# Mutating an antibody Fv against an Alkalimonas gamma-glutamyl cyclotransferase

Target, an AIG2-like gamma-glutamyl cyclotransferase: MVSLTLWLLWLWWPAPFFFTPDESVEYQQPSYQLFAYGTLRNRFVRKLVTGGDVKVTVDELAGFEREGLNIVANEAAVTVGVRMQVSKRQMQRLDRYERLGLRYCRFQVFLTSGEQAWVYQRLNGEGCEQQQQ

Starting Fv, numbered sequentially along each chain: VH: QVQLKQSGPGLVQPSQSLSITCTVSGFSLTIAHIHWVRQSPGKGLEWLGVIFANGKGEYNTPFTSRLSINKDNSKSQVFFKMNSLQSNDTAIYYCARGGIPNQFALAYWGQGTLVTVSA VL: DILLTQSPVILSVSPGERVSFSCRASQSVGNNLHWYQQRTNGSPRLLIKYASTLNSGIPSRFSGSGSGTDFTLSINSVESEDIADYYCQQDENSLSTFGAGTKLELK

Structure prediction before any mutation:
Amino acid sequence: MVSLTLWLLWLWWPAPFFFTPDESVEYQQPSYQLFAYGTLRNRFVRKLVTGGDVKVTVDELAGFEREGLNIVANEAAVTVGVRMQVSKRQMQRLDRYERLGLRYCRFQVFLTSGEQAWVYQRLNGEGCEQQQQ
Amino acid sequence: QVQLKQSGPGLVQPSQSLSITCTVSGFSLTIAHIHWVRQSPGKGLEWLGVIFANGKGEYNTPFTSRLSINKDNSKSQVFFKMNSLQSNDTAIYYCARGGIPNQFALAYWGQGTLVTVSA
Amino acid sequence: DILLTQSPVILSVSPGERVSFSCRASQSVGNNLHWYQQRTNGSPRLLIKYASTLNSGIPSRFSGSGSGTDFTLSINSVESEDIADYYCQQDENSLSTFGAGTKLELK
């Protein structure tokens, strides 16, 4: 109940539907794979943000540990999450939800399964410093 | 502290198999992808394949029929095996790891194993 | 497979000159392009990762730029220790590839 209220306030501040990622962000692929370790693990949140019922598979990201709604580099750690395939349009909606360039960056990783995925990290994190879209 | 040390034969007869062991230290093979790269005078650096943290291998297209990469997590060892060697397989063979263990940007390299395929 | 074409094959420069290395991909790799140096008798050394990010311990005279298909490695003032072969690598997908390399030599 309190968590839902705080999540709704977070969604509107700054409002993700008014946010547009920088023009340099390109959406060249017809689909993208995303690894989610935070709120997007929740089916209801995924459906609200992407506008569809996106299926997920459990996977792991090595070299990072989860801290709340963020990850930080730790060579000894593994972060458990889910990977999902999304359309170009769904990726654009996800970038708005995560406020790409304002609150989060994303970078590509090879998960422990060998699957390649995008992952969101708070700005100025280790992945953001090495690679960002 | 991250180290990759290689062992294996340096001289191989044509049509025989090459085996190189990469022994790692300072990290666990359960969290890292280990790559194999060779260098020859004619082709420079050539990516051969990777073994992912979960043990799945993926090989560069020309090598899929004759290359296998395996590992023993408990011994911290990765095993490179390539069959049917020819003279153009003469090269220095490297194992390597990313800076962050899930990356393909290879920050840590073994010392290399010179493999000469005799005529 | 993604082909990386490096040019020129050989660069000859005097100490202190600026030099640029070119790498062109056969299809877009985003910023999933890395640069390596290899000196004679040495293991490869990661210089630049993800097109423009300097690897830890690499001198600031090295820089990288580009995205998509066209990438450049630059040394703003060549030193004698920079004499080596330089390679680009892509990892847009799990079938990673290297370019054929560019040799840097002194005049």
């Amino acid at each position: 109940m309190v968590s839902l209220t705080l999540w709704l306030l977070w969604l509107w501040w700054p409002a993700p539907f008014f946010f547009t990622p920088d023009e340099s962000v390109e959406y060249q692929q017809p689909s993208y794979q995303l690894f989610a370790y935070g709120t997007l693990r929740n089916r209801f949140v995924r459906k609200l943000v992407t506008g569809g019922d996106v299926k997920v598979t459990v996977d792991e990201l090595a070299g990072f540990e989860r801290e709340g709604l963020n990850i930080v580099a730790n060579e000894a750690a593994v972060t458990v999450g889910v990977r999902m395939q999304v359309s170009k349009r769904q990726m654009q909606r996800l970038d708005r939800y995560e406020r790409l360039g304002l609150r989060y960056c994303r970078f590509q990783v090879f998960l422990t399964s060998g699957e390649q995925a995008w992952v969101y990290q708070r700005l100025n994190g280790e992945g953001c410093e090495q690679q960002q879209q | 502290q991250v180290q990759l040390k290689q062992s294996g034969p340096g001289l191989v007869q044509p049509s025989q198999s090459l085996s190189i062991t990469c022994t790692v230290s300072g990290f666990s093979l359960t969290i890292a992808h280990i790559h194999w790269v060779r260098q020859s005078p004619g082709k420079g650096l050539e990516w051969l394949g990777v073994i992912f943290a979960n043990g799945k291998g993926e090989y560069n297209t020309p090598f899929t029929s004759r290359l296998s990469i395996n590992k023993d997590n408990s011994k911290s060892q990765v095993f490179f095996k390539m069959n049917s060697l020819q003279s153009n397989d003469t090269a220095i063979y490297y194992c390597a790891r990313g800076g962050i263990p899930n990356q393909f940007a290879l920050a840590y390299w073994g010392q290399g194993t010179l493999v000469t395929v005799s005529a | 497979d993604i082909l990386l074409t490096q040019s020129p094959v050989i660069l000859s420069v005097s100490p202190g000159e600026r030099v640029s290395f070119s790498c062109r991909a056969s299809q877009s790799v985003g910023n999933n392009l890395h640069w390596y140096q290899q000196r004679t008798n040495g293991s490869p050394r990661l210089l630049i990762k993800y097109a423009s990010t300097l690897n830890s311990g690499i001198p600031s005279r090295f820089s990288g730029s580009g995205s998509g298909t066209d990438f450049t490695l630059s040394i703003n003032s060549v030193e004698s220790e920079d004499i080596a072969d330089y390679y680009c690598q892509q990892d847009e997908n799990s079938l990673s590839t290297f370019g054929a390399g560019t040799k840097l030599e002194l005049k």

Every structure and outcome here came from computational prediction rather than measurement.

## Heavy-chain F52Y and light-chain N31Q+Y50S

The F52Y+N31Q+Y50S variant was predicted to bind far less strongly than the starting sequence. Heavy-chain F52 had rested against target G114 and light-chain Y50 against target Q130 and Q131, while light-chain N31 was peripheral. Adding a hydroxyl to one ring or removing the other may have hurt, but the variant could not be placed reliably.

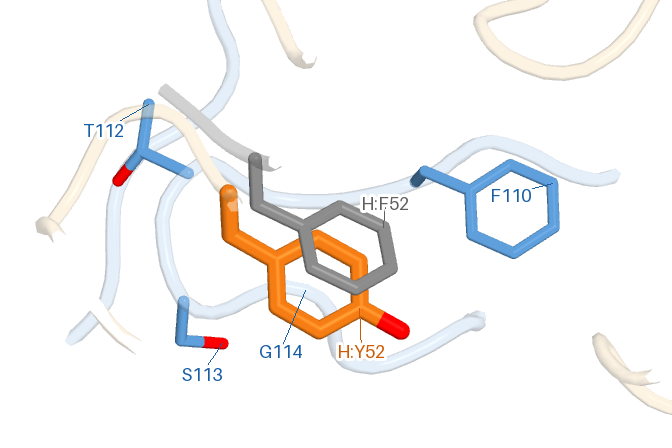
Heavy-chain F52Y near target F110 and T112–G114, with the old side chain gray, the new one orange and target residues blue. These views use one predicted model apiece and draw its polar contacts as dashes; some don't hold up in repeat predictions, and the text doesn't count them.

## Heavy-chain Y108S

Predicted binding after Y108S deteriorated sharply, leaving no dependable model of the complex. The tyrosine had only grazed target E75, so contacts explained little. Its ring may instead have braced the base of CDR-H3.

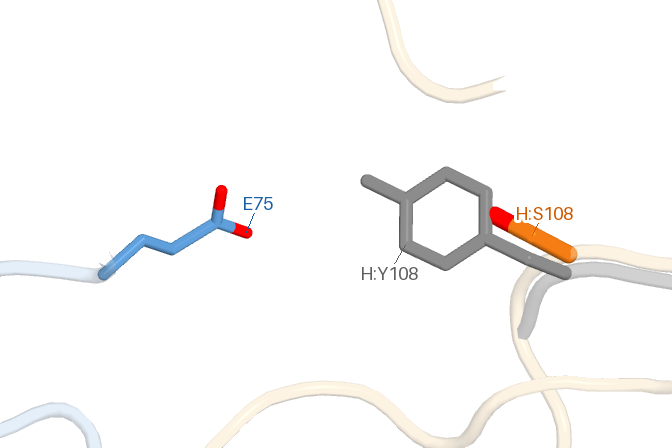
Heavy-chain Y108S near target E75.

## Heavy-chain N102G and light-chain N93S

For N102G+N93S, the computed call was flat. Heavy-chain G102 formed a backbone-to-backbone hydrogen bond with target F110, which the asparagine had only brushed. Light-chain 93 stayed marginal, and light-chain Y50 lost target Q131. The starting sequence remained the parent.

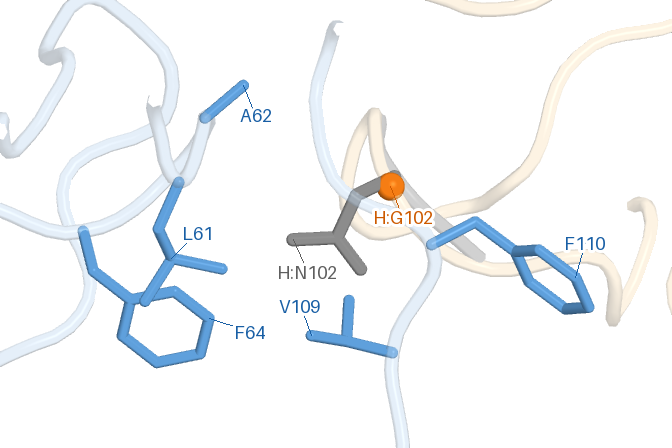
Heavy-chain N102G beside target L61, A62, F64, V109 and F110.

## Heavy-chain I100F

The I100F variant was predicted to bind more strongly and became the parent sequence. At this CDR-H3 position, phenylalanine kept isoleucine's contacts with target G63 and F64 and also reached A73, E75 and Q133. Heavy-chain N102 gained a backbone bond with target F110.

The broad, flat ring probably covered this patch better, apparently outweighing the loss of both the salt bridge from heavy-chain R97 to target E75 and light-chain Y50's packing.

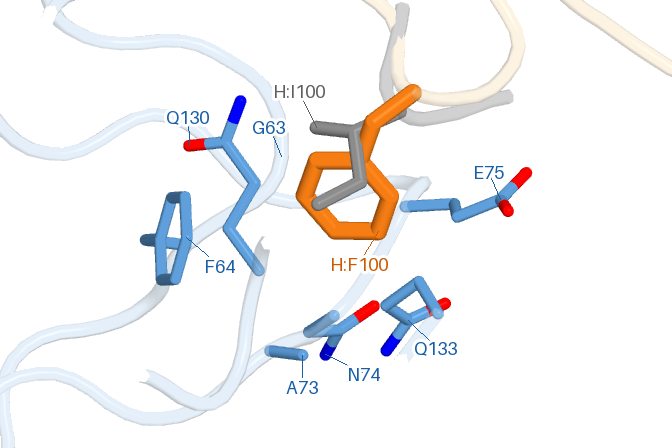
Heavy-chain I100F among target G63, F64, A73, E75 and Q133.

## Heavy-chain N102G and light-chain N31K

Modelled binding after N102G+N31K improved, and both mutations were carried forward. Heavy-chain G102 kept the backbone bond with target F110 but gave up the asparagine's contacts with L61, A62, V109 and Q130. Light-chain K31, in CDR-L1, had no lasting partner.

The contacts did not explain the gain. Glycine may have eased the loop's fit alongside heavy-chain F100, but neither mutation was tested alone.

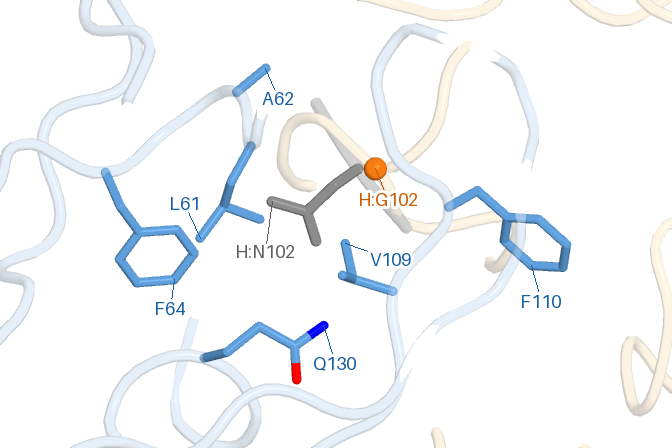
Heavy-chain N102G near target L61, A62, V109, F110 and Q130.

## Heavy-chain F100H+G102K and light-chain E92V

With F100H+G102K+E92V, predicted binding was far down, and no trustworthy pose emerged. Light-chain E92 had been peripheral, making the CDR-H3 mutations likelier suspects. Histidine offered a smaller, more polar ring, and lysine added bulk and charge where the loop met the target's backbone.

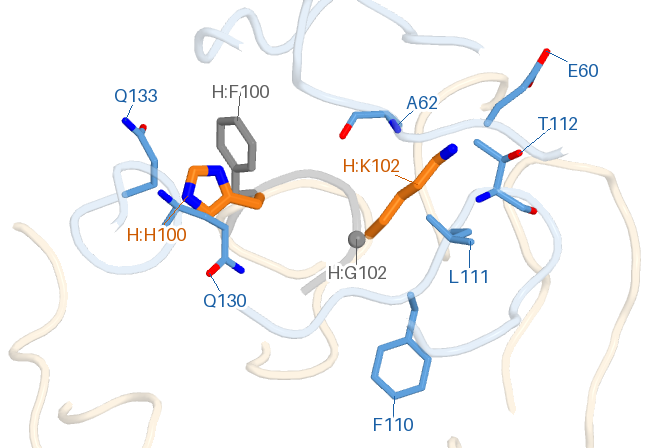
Heavy-chain F100H+G102K overlaid on the parent's pose, near target A62 and F110–T112.

## Heavy-chain N54H+G102F and light-chain E92S

The N54H+G102F+E92S variant was expected to bind much less strongly than the parent sequence. Heavy-chain H54 preserved the contacts with target T112 and S113, and light-chain S92 bonded through its backbone to target Q116.

Heavy-chain F102 pressed against target L61, G63, F64 and V109 but lost the backbone bond with F110. Heavy-chain F100 also let go of target F64, suggesting that the added ring crowded the loop.

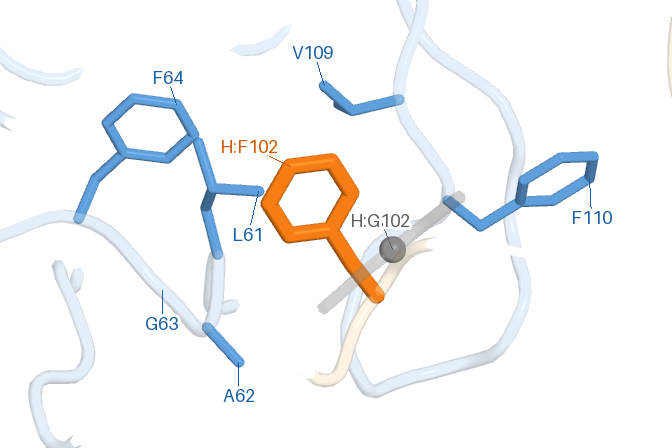
Heavy-chain G102F among target L61–F64, V109 and F110.

## Heavy-chain F104M and light-chain S28Y+N93D

Computed binding after F104M+S28Y+N93D deteriorated greatly. Heavy-chain M104 spread beyond target F110 to Q108, V109 and Q116. Light-chain Y28 newly reached target E26, Q28 and Q29, while light-chain D93 stayed marginal. However, heavy-chain F100 lost target G63 and A73, so the added contacts may have come at the expense of CDR-H3's fit.

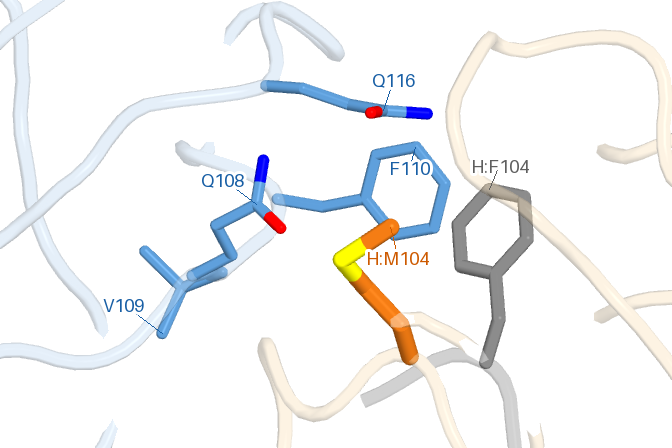
Heavy-chain F104M beside target Q108–F110 and Q116.

## Heavy-chain P101K+Q103I and light-chain S94T

The prediction for P101K+Q103I+S94T was steeply down, with the binding geometry uncertain. Heavy-chain P101 had nestled against target A62, G63 and E75, and light-chain S94 against target F110. Heavy-chain Q103 had hydrogen-bonded to target Q130's backbone, which an isoleucine side chain cannot do. Losing proline may also have loosened CDR-H3.

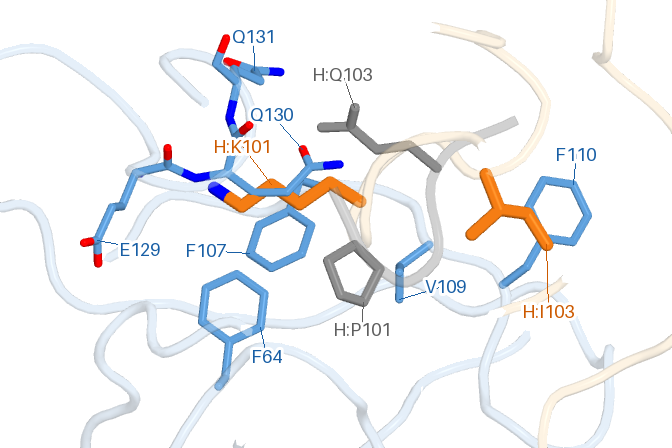
Heavy-chain P101K+Q103I overlaid on the parent's pose, near target F64, F110 and Q130.

## Heavy-chain H33P+F100W+F104V

The H33P+F100W+F104V variant was predicted to bind far more weakly, and it could not be positioned with confidence. H33, in CDR-H1, had hydrogen-bonded to the backbone of target F110 and L111, a role proline cannot fill. The candidate also enlarged the ring at 100 and removed the one at 104, so the cause remained unclear.

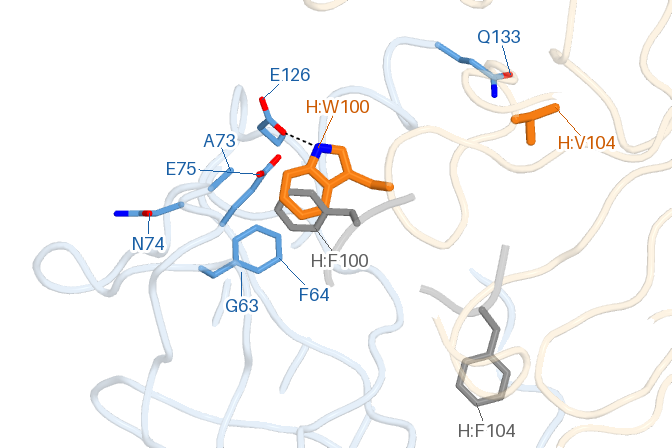
Heavy-chain F100W+F104V with target G63, F64, A73 and E75.

## Heavy-chain F104V and light-chain K49Y+E92H

Modelled binding after F104V+K49Y+E92H fell substantially. Heavy-chain V104 still met target F110 and added V109. In the light-chain framework, K49's hydrogen bond to target Q133 gave way to tyrosine lying against Q130, while light-chain H92 bonded to target Q29.

Heavy-chain H33 lost its bond to target F110, and heavy-chain F100 lost target G63. As with methionine, replacing the ring at 104 may have unsettled neighboring contacts.

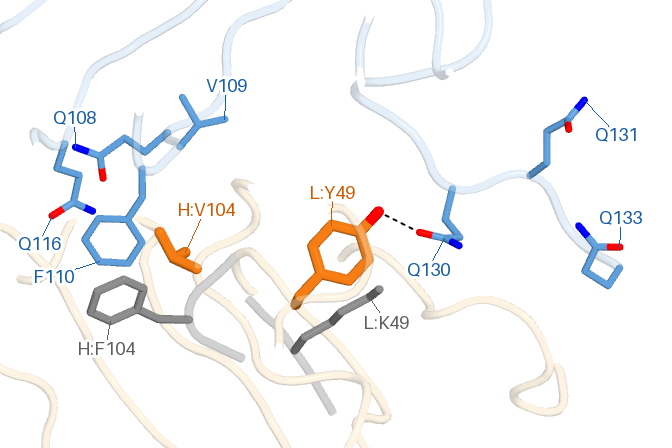
Heavy-chain F104V and light-chain K49Y near target V109, F110, Q130 and Q133.

## Light-chain N93S

For N93S alone, the computed call was level, and the parent sequence stayed. Both side chains merely skimmed target F110 and Q116, consistent with a tolerant CDR-L3 position. Light-chain Y50 lost its hydrogen bond to target Q130 without evident cost.

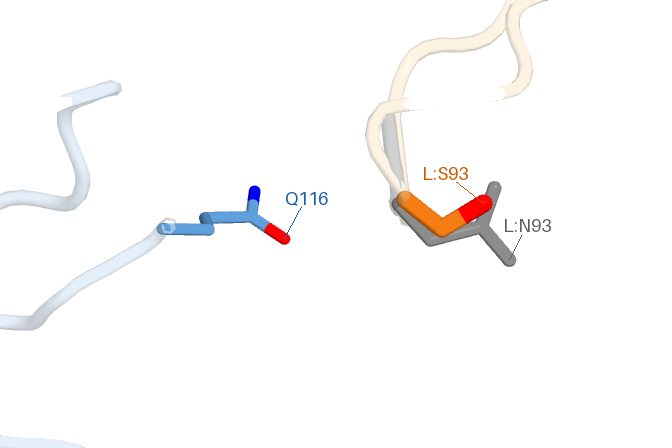
Light-chain N93S near target Q116.

## Heavy-chain N54T+G102F+F104I

The N54T+G102F+F104I variant was expected to bind much less strongly, and its pose was unreliable. In the parent, N54 had held target T112 through a backbone bond, while G102 and F104 both engaged target F110. Disturbing all of these along one stretch of the target may have removed too much support.

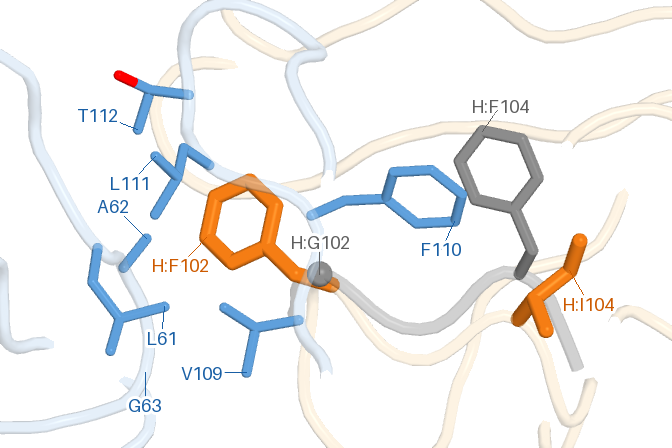
Heavy-chain G102F+F104I near target L61–G63 and V109–T112.

## Heavy-chain I31T+A32F and light-chain E92Q

Predicted binding after I31T+A32F+E92Q improved, making this candidate the parent sequence. Heavy-chain T31 settled against target A62, which isoleucine had only grazed, and heavy-chain F32 lightly touched target E75. Light-chain Q92 gained a backbone hydrogen bond to target Q116.

A closer CDR-H1 fit may have helped, though no mutation was isolated. Light-chain S92 had made the same bond in a much poorer candidate.

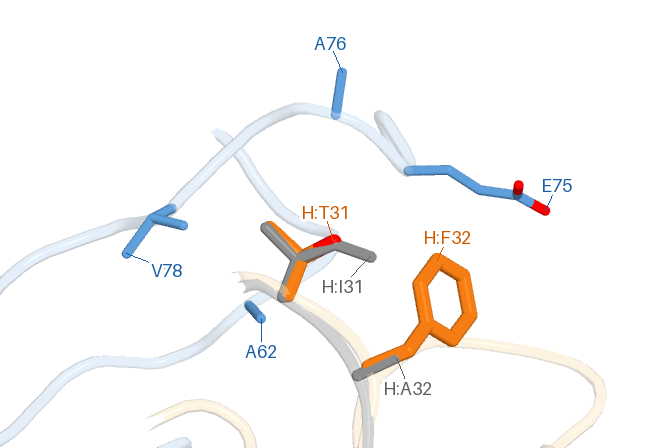
Heavy-chain I31T+A32F near target A62, E75, A76 and V78.

## Heavy-chain T31G

With T31G, predicted binding was flat, and threonine was kept. The pose shifted as glycine traded target A62 for a backbone bond with E75, which heavy-chain S28 and T30 also engaged. Heavy-chain H33 lost target L111 and T112, so gains and losses may have cancelled.

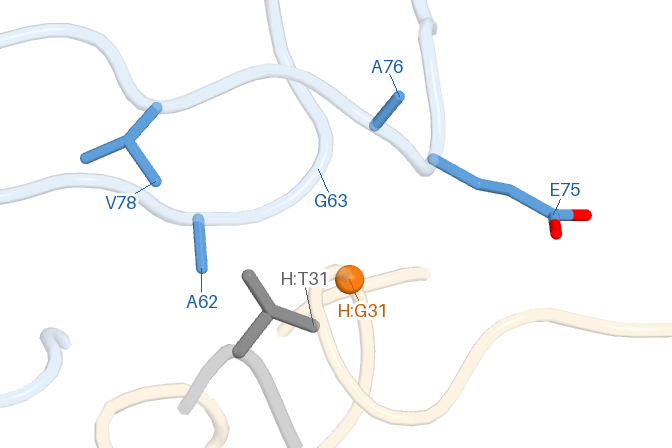
Heavy-chain T31G near target A62, G63, E75, A76 and V78.

## The resulting design

The best design carried heavy-chain I31T+A32F+I100F+N102G and light-chain N31K+E92Q. It had a confidently modelled interface and far better predicted binding than the start.

Final sequence: VH: QVQLKQSGPGLVQPSQSLSITCTVSGFSLTTFHIHWVRQSPGKGLEWLGVIFANGKGEYNTPFTSRLSINKDNSKSQVFFKMNSLQSNDTAIYYCARGGFPGQFALAYWGQGTLVTVSA VL: DILLTQSPVILSVSPGERVSFSCRASQSVGKNLHWYQQRTNGSPRLLIKYASTLNSGIPSRFSGSGSGTDFTLSINSVESEDIADYYCQQDQNSLSTFGAGTKLELK

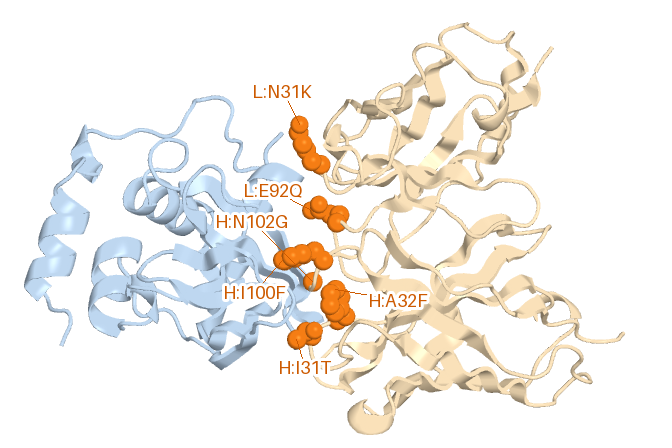
The final complex, with the target pale blue, the binder pale orange and mutated side chains as orange spheres.

## What this target wants

The predictions favored phenylalanine at heavy-chain 100, covering target G63, F64, A73 and E75, with rigid P101 beside it. This was the only gain traced to a single mutation.

Along target F110–G114, they favored backbone hydrogen bonding and close packing. On the heavy chain, that meant polar H33 and N54, small A53 and G102, and aromatic F52 and F104. At the edges, light-chain N32 and the backbones of D91 and Q92 bonded to target Q108 and Q116, while light-chain K49, Y50 and T53 met target Q130 and Q131.

Heavy-chain 31 tolerated threonine or glycine, and light-chain 93 asparagine or serine. The predictions argued against replacing heavy-chain Y108 with serine, despite its slight contact. They also disfavored bulk at heavy-chain 102 and aliphatic residues at 104, although those appeared only alongside other mutations. New contacts were generally a poor trade when they came with a loosening of heavy-chain F100's hold on the target.